The starting design is a nanobody modelled against a glycosyl transferase family 28 C-terminal domain-containing protein from Xanthomonadaceae.

Target sequence: MIFVTIGTQLPFDRLIEAVDQAIARTGISGFAQIGPGSYIPSNVRHERFVDADRFEELVSHASCIVSHAGMGSIISAMRYAKPAILMPRMAALGEHRNDHQLATARRFRDHALIRIANDADEIIAAYREIQGMRIAPGAAVSAGATPELVSAIRSMVFGVD

Starting nanobody: QVQLVESGGGLVQPGGSLRLSCAASGFPIDDSSLTWVRQAPGKGPEWIAVIPTDGGTYRTDSTKGRFTISRDNAKNTLYLQMTSLKPEDTALYYCAKADDGFGFLLYRGPGTQVTVSS

This is the structural model for those sequences.
Amino acid sequence: MIFVTIGTQLPFDRLIEAVDQAIARTGISGFAQIGPGSYIPSNVRHERFVDADRFEELVSHASCIVSHAGMGSIISAMRYAKPAILMPRMAALGEHRNDHQLATARRFRDHALIRIANDADEIIAAYREIQGMRIAPGAAVSAGATPELVSAIRSMVFGVD
Amino acid sequence: QVQLVESGGGLVQPGGSLRLSCAASGFPIDDSSLTWVRQAPGKGPEWIAVIPTDGGTYRTDSTKGRFTISRDNAKNTLYLQMTSLKPEDTALYYCAKADDGFGFLLYRGPGTQVTVSS
Repeated sequence: MIFVTIGTQLPFDRLIEAVDQAIARTGISGFAQIGPGSYIPSNVRHERFVDADRFEELVSHASCIVSHAGMGSIISAMRYAKPAILMPRMAALGEHRNDHQLATARRFRDHALIRIANDADEIIAAYREIQGMRIAPGAAVSAGATPELVSAIRSMVFGVD
Repeated sequence: QVQLVESGGGLVQPGGSLRLSCAASGFPIDDSSLTWVRQAPGKGPEWIAVIPTDGGTYRTDSTKGRFTISRDNAKNTLYLQMTSLKPEDTALYYCAKADDGFGFLLYRGPGTQVTVSS
């Protein structure tokens, strides 16, 4: 199954609608944390929020995560060794106050666990690539990313510290 | 360390008002998505309102605009202003801090009881 989350509790109707369409077309099973947005999906089980225990259960059973393209999403994909399909929020669509997620997506689009998608067609394509993917044993970072990895990711995305 | 402590609950008559407070420590509240959740006896948790890091506010339609979330960054405190209270609003109310990555509710407070009874 896939685990879908908007991250940060900021509305992301474009992601939820795109996932709903992708699931309707493919029959993939999933669960969605949809947050405070107004779009209610018809083809996937959902809740507006999940707590830490439910998140750990959902992510442990997920073969793939679908989420926003925040730095925390990338760190979490590496931590859990789960392939992630990430949609960048766009300022022009009122989804974020800036376009930092577009920059983040560009920096990590070639990472083995990361795929970038902007609509339902791209989500389906990324999912099919992931289904053909072999995840090397030991790709997971321990209970948290090392300080060095976190610092390096921050420097790549946010500039010199 | 992150702590959230709610206050302001109590017994109130139908039609009354309460303001709930959530005192945060260990982090600046303007750096996190902050949420109010309620849980009535025998029911699952219900999301009420959220202030994401962008400072906007979003709230559930189920309270029909009677509840307003706000924050005071100087006091590091989150608020829920409740008006026109009804017996069905009786619940344990707690605040929660979302994870910065996938946005699940990572930390919560112990909650404050609101009882609406005639």

All structures and binding outcomes here are computed, not measured. Numbering runs sequentially along each chain, with no antibody scheme.

The binder's framework residues V37, P45 and W47 gather around target F49, while CDR1 and CDR2 meet the target loop from T8 to P11. In CDR3, F102 and F104 lie against target F55, and L105 pairs its backbone with target V50 and A52. Each mutant is built on, and compared with, the best design so far, called the incumbent.

Would a mutant with G to L at position 101 and F to Y at position 104 be preferred over the starting design? Yes, it is predicted to bind better, and it becomes the incumbent. G101 offered a backbone hydrogen bond to target H68, whereas leucine rests against target M71, G72 and I75. Y104 keeps phenylalanine's neighbours, target V50, D51, A52 and F55. Binder F102 also gains target G72 and I75, and binder D54 forms a salt bridge with target R97. Added hydrophobic burial may help, though neither change is tested alone.

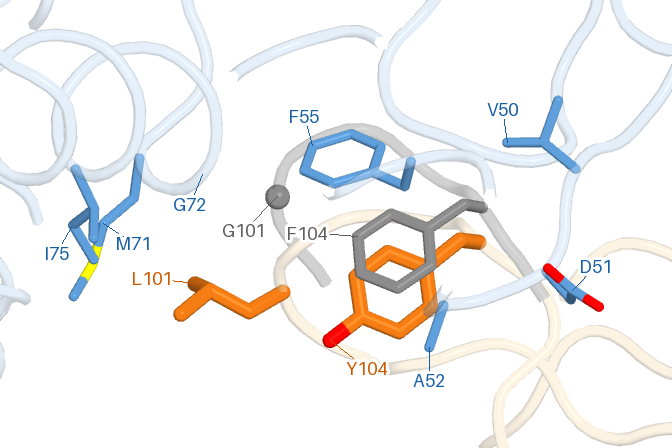
Positions 101 (G to L) and 104 (F to Y), with old side chains gray, new ones orange, and target residues including F55, M71 and I75 blue. Each close-up shows one of several predicted models, with close polar atoms joined by dashes; the discussion ignores those that don't recur across predictions.

A to P at position 98 with F to L at position 102: keep or toss? Toss; predicted binding worsens. Proline touches target Q9 as alanine did. L102 retains target F55 and G72 but loses I75, and binder G103 loses its backbone hydrogen bond to target Q9. Leucine's shorter reach or proline's rigidity could be responsible.

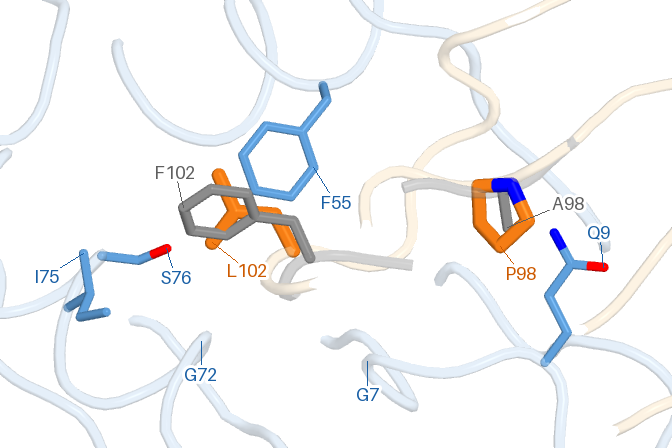
A to P at position 98 and F to L at position 102, with target Q9, F55 and I75.

Should we expect D to K at position 31 and L to E at position 101 to leave binding intact? Yes, predicted binding is about the same, so the incumbent stays. Position 31 has no steady contact either way. E101 trades leucine's hydrophobic contacts for a salt bridge with target R154, while binder D54 loses its bridge to target R97. The gains and losses may cancel.

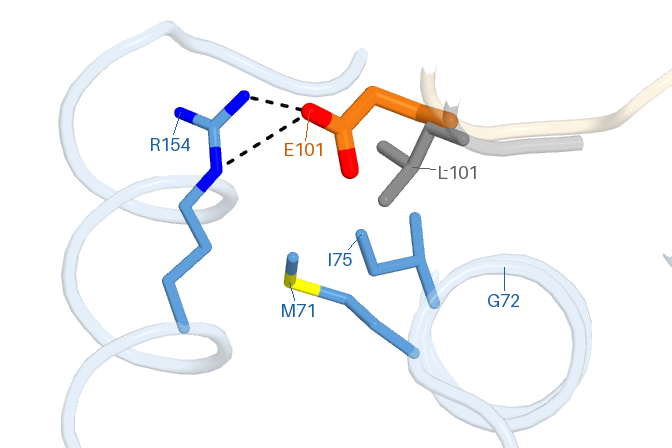
L to E at position 101, with target M71, I75 and R154.

Which bin takes L to I at position 101 with F to A at position 102: stronger, weaker or unchanged? Much weaker, by prediction. The mutant cannot be placed reliably, so its contacts are unknown. Alanine removes the ring that lay against target F55, G72 and I75, a plausible cost, although isoleucine's branching may matter too.

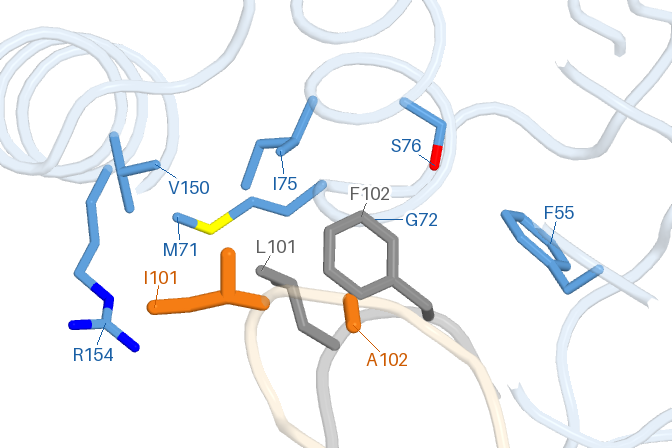
L to I at position 101 and F to A at position 102, with target F55, M71 and I75.

Would T to S at position 35 with G to L at position 103 be preferred? No, the incumbent is predicted to bind far better. Binder T35 only grazed target Q9, while G103 hydrogen-bonded to it through the backbone. No dependable arrangement emerges for the mutant, but leucine may demand room or a backbone shape that this loop cannot supply.

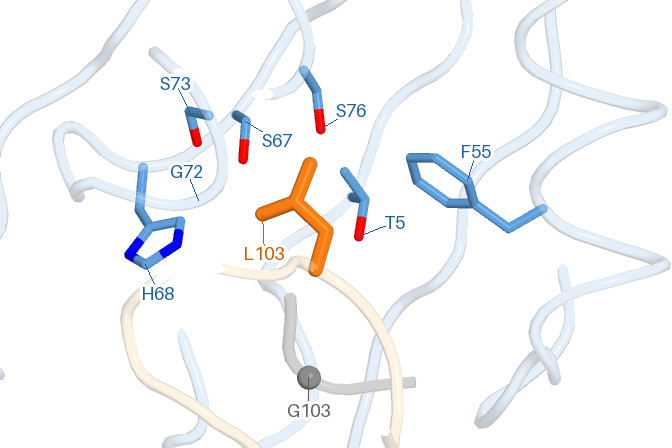
G to L at position 103, with target T5, F55 and H68.

Keep or toss F to H at position 102 with G to S at position 103? Toss; modelled binding falls sharply, and the binder's placement is uncertain. Histidine puts a more polar ring where phenylalanine met target F55 and I75, and serine restricts the backbone that bonded to target Q9. Either could unsettle CDR3.

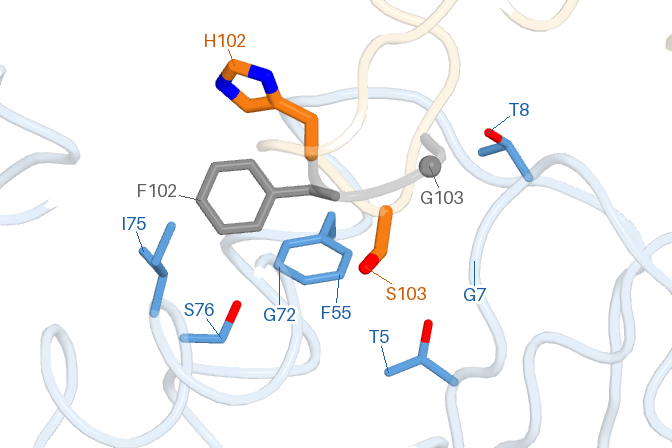
F to H at position 102 and G to S at position 103, with target T8, F55 and I75.

Will S to Y at position 33 and L to W at position 101 leave binding intact, or alter it? Alter it, much for the worse in the prediction. S33 sat against target Q9, and L101 against target M71, G72 and I75. Large rings might crowd these sites, though there is no trustworthy complex to confirm it.

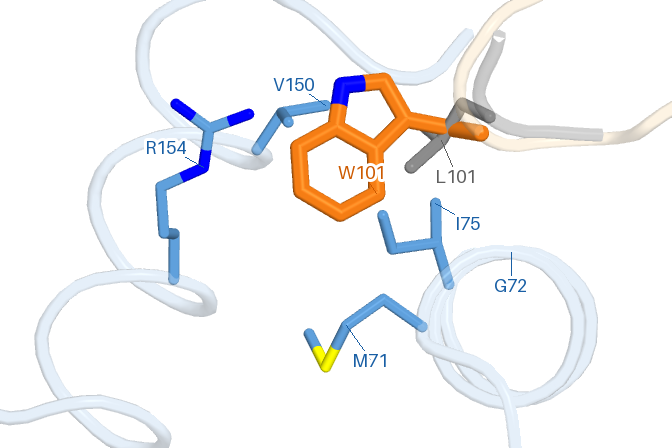
L to W at position 101, with target M71, I75 and V150.

Is a mutant with Y to F at position 58 and L to M at position 101 stronger, weaker or unchanged? Its computed binding is weaker. F58 keeps tyrosine's contacts with target P11 and P36, and M101 keeps target M71 and I75 but loses G72. Flexible methionine may fit less snugly, though the missing hydroxyl at 58 could also contribute.

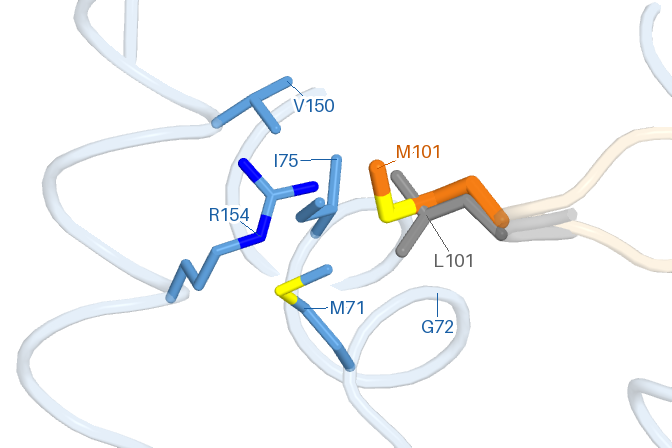
L to M at position 101, with target M71, G72 and I75.

Would D to G at position 54 with F to G at position 102 beat the incumbent? No, it is expected to bind far worse. The changes remove both the carboxylate paired with target R97 and the ring against target F55, G72 and I75. Lost contacts and looser loops are likely causes, but the mutant finds no clear position on the target.

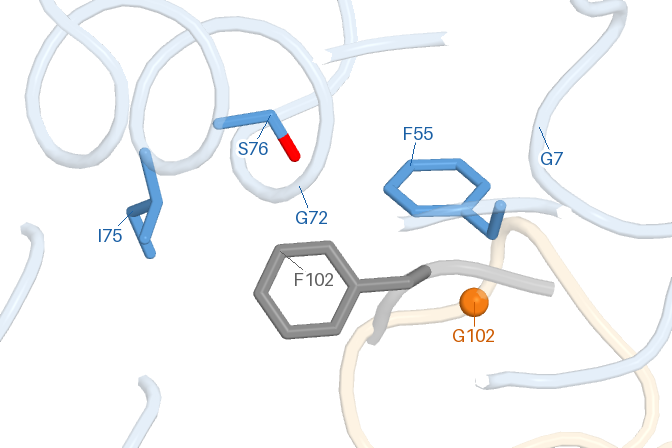
F to G at position 102, with target F55, G72 and I75.

F to I at position 102 with L to M at position 105: keep or toss? Toss; predicted binding drops steeply. Binder L105 lay against target F49 and paired its backbone with target V50, while F102 covered target F55, G72 and I75. The new contacts cannot be read reliably. Since both replacements are hydrophobic, shape probably matters at one or both sites.

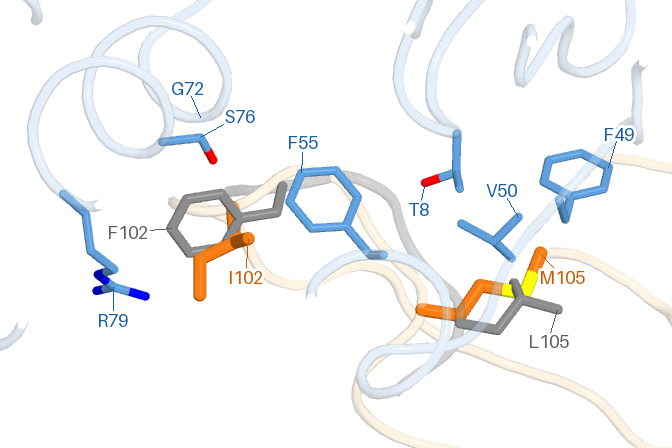
F to I at position 102 and L to M at position 105, with target F49, V50 and F55.

Should D to Q at position 54 and Y to W at position 104 leave binding intact? No, the prediction is far worse. Glutamine lacks the charge that paired with target R97, and tryptophan may be too broad for tyrosine's place beside target V50, D51, A52 and F55. Without a settled complex, both explanations are tentative.

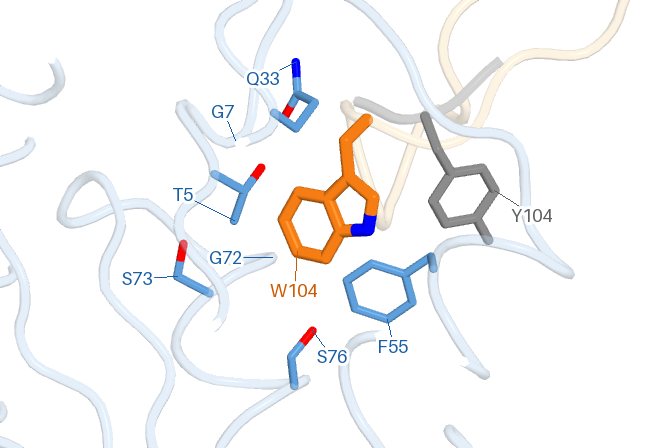
Y to W at position 104, with target T5, Q33 and F55.

Where does V to H at position 50 with L to T at position 101 belong: stronger, weaker or unchanged? Much stronger, by prediction, and both changes pass into the new incumbent. Binder V50 touched target Q9, P36 and F49. Histidine keeps the latter two and hydrogen-bonds to the backbone of target T8, which valine's side chain cannot do. T101 gives up leucine's packing and merely brushes target G72.

Nearby, binder S33 gains a hydrogen bond to the target T8 backbone and binder T53 bonds to target Q9, while some packing against target Q9 and L10 disappears. A better polar match to this loop plausibly outweighs the lost packing, though the credit belongs to the pair.

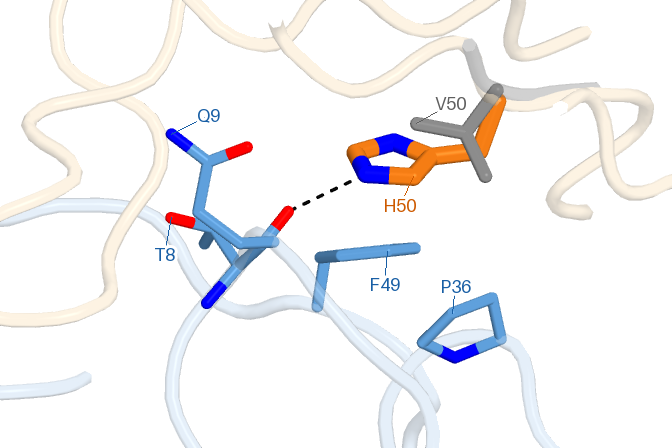
V to H at position 50, with target T8, Q9, P36 and F49.

Would H to V at position 50 with G to E at position 103 be preferred over this incumbent? No, its predicted binding is far poorer, with no reliable placement. Valine cannot keep histidine's bond to target T8. Glutamate adds bulk and charge where glycine lightly touched target T5, G7, T8, Q33 and F55, probably a confined space.

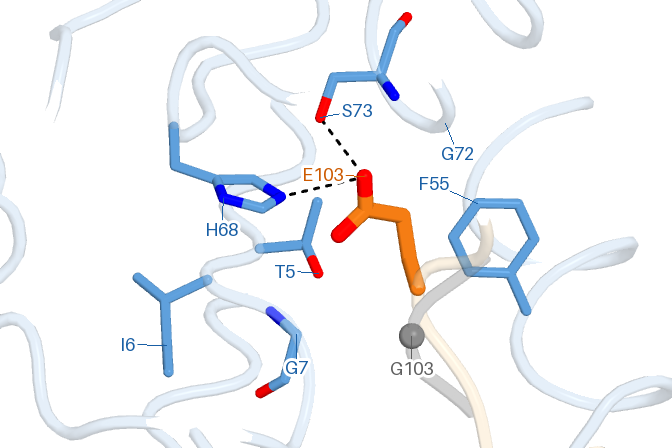
G to E at position 103, with target T5, G7 and H68.

Keep or toss D to E at position 54 with G to E at position 103? Toss; computed binding worsens greatly. D54 only skimmed target L10, whereas E54 forms a salt bridge with target R97. E103 replaces glycine's light contacts with hydrogen bonds to target T5, H68 and the G7 backbone, plus packing against F55 and G72. However, binder D100 loses its bonds to target T8 and Q9. That loss, or the cost of burying a charge, may outweigh the gains.

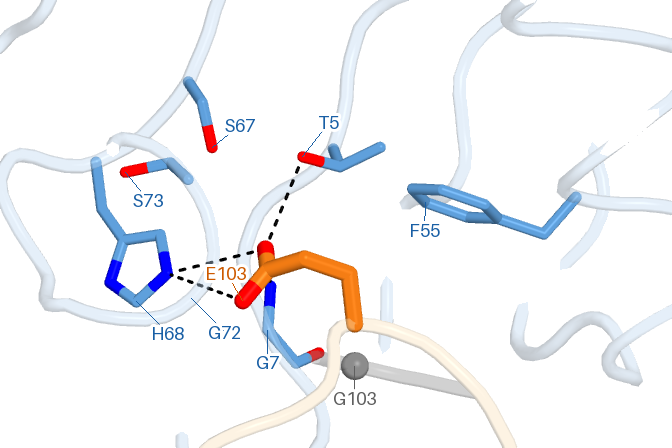
G to E at position 103, with target T5, F55, H68 and G72.

Will G to D at position 56 and D to E at position 100 leave binding intact, or alter it? They are predicted to weaken it greatly. Position 56 makes no steady contact before or after. D100 hydrogen-bonded to target T8 and Q9, but the longer E100 scarcely meets Q9, and binder S33 and T53 also lose bonds to that loop. The network seems sensitive to side-chain length, although an indirect effect of D56 remains possible.

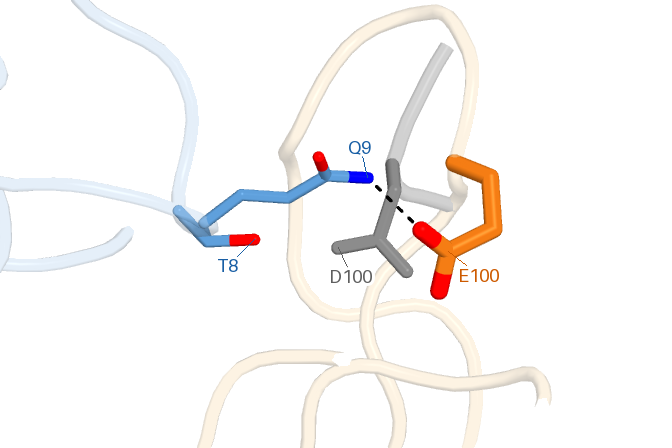
D to E at position 100, with target T8 and Q9.

Stronger, weaker or unchanged: which describes H to V at position 50 with G to D at position 56? Much weaker, as modelled. Valine touches target Q9 and P36 but loses histidine's T8 bond and F49 contact. Binder S33 and T53 lose hydrogen bonds too, while position 56 still has no steady partner. This suggests that H50 supports the polar network, though D56 again prevents a clean attribution.

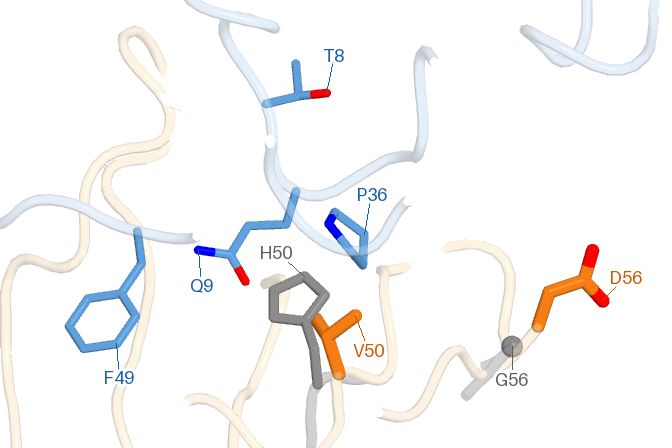
H to V at position 50 and G to D at position 56, with target T8, Q9 and P36.

Would D to Y at position 100 with L to R at position 105 engage the target better? No, the prediction strongly favors the incumbent. Tyrosine replaces the carboxylate bonded to target T8 and Q9, and arginine brings charge where leucine lay against target F49 and V50. Both look like mismatches, but the mutant's own contacts are unresolved.

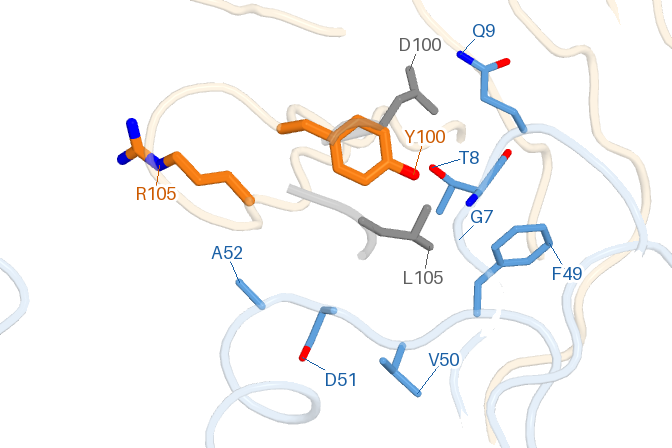
D to Y at position 100 and L to R at position 105, laid onto the earlier design's pose, with target T8, Q9 and F49.

G to N at position 103 with Y to M at position 104: keep or toss? Toss; expected binding is far worse. Where glycine made only light contact, N103 presses against target G7 and G72 and hydrogen-bonds to H68 and S73. M104 keeps target D51, A52 and F55 but loses V50, and binder F102 loses target G72 and I75. Filling the space at 103 may displace the neighbouring ring, and losing tyrosine may add to the cost.

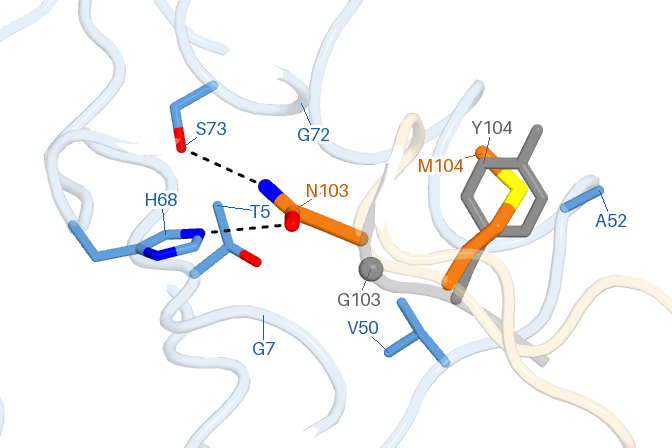
G to N at position 103 and Y to M at position 104, with target V50, H68 and S73.

The best design overall carries V to H at position 50, G to T at position 101 and F to Y at position 104. It is predicted to bind far better than the start, with a confidently modelled interface.

Final sequence: QVQLVESGGGLVQPGGSLRLSCAASGFPIDDSSLTWVRQAPGKGPEWIAHIPTDGGTYRTDSTKGRFTISRDNAKNTLYLQMTSLKPEDTALYYCAKADDTFGYLLYRGPGTQVTVSS

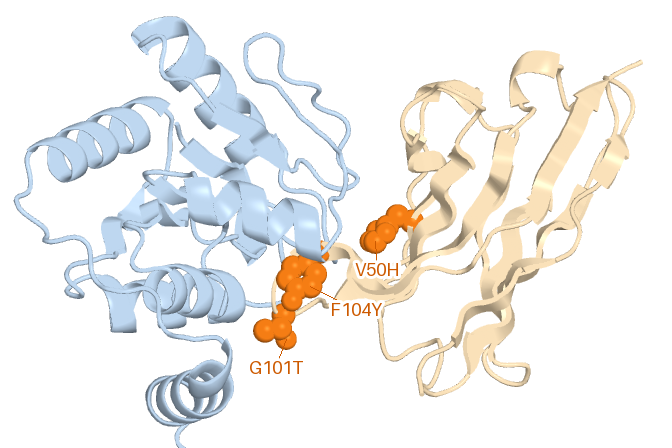
The whole final complex, with the target pale blue, the binder pale orange and side chains that differ from the start as orange spheres.

The predictions favor a binder that meets target T8 and Q9 with well-placed hydrogen-bonding groups, here S33, H50, T53 and D100. Around them, binder W47 and Y58 lay aromatic rings against target P36, F102 covers target G72 and I75, and Y104 sits by target A52 and F55. Binder L105 supplies a hydrophobic side chain for target F49 and backbone pairing with target V50 and A52. Position 101 is more permissive, with leucine, glutamate and threonine each appearing in a competitive design.

Because the changes came in pairs, lessons about single positions remain inferences. Still, the predictions favor keeping phenylalanine at 102 and glycine at 103, since every mutant replacing either fared worse. They also argue against a larger residue at 100, tryptophan or methionine at 104, methionine or arginine at 105, and new contacts gained at the expense of the hydrogen bonds to target T8 and Q9.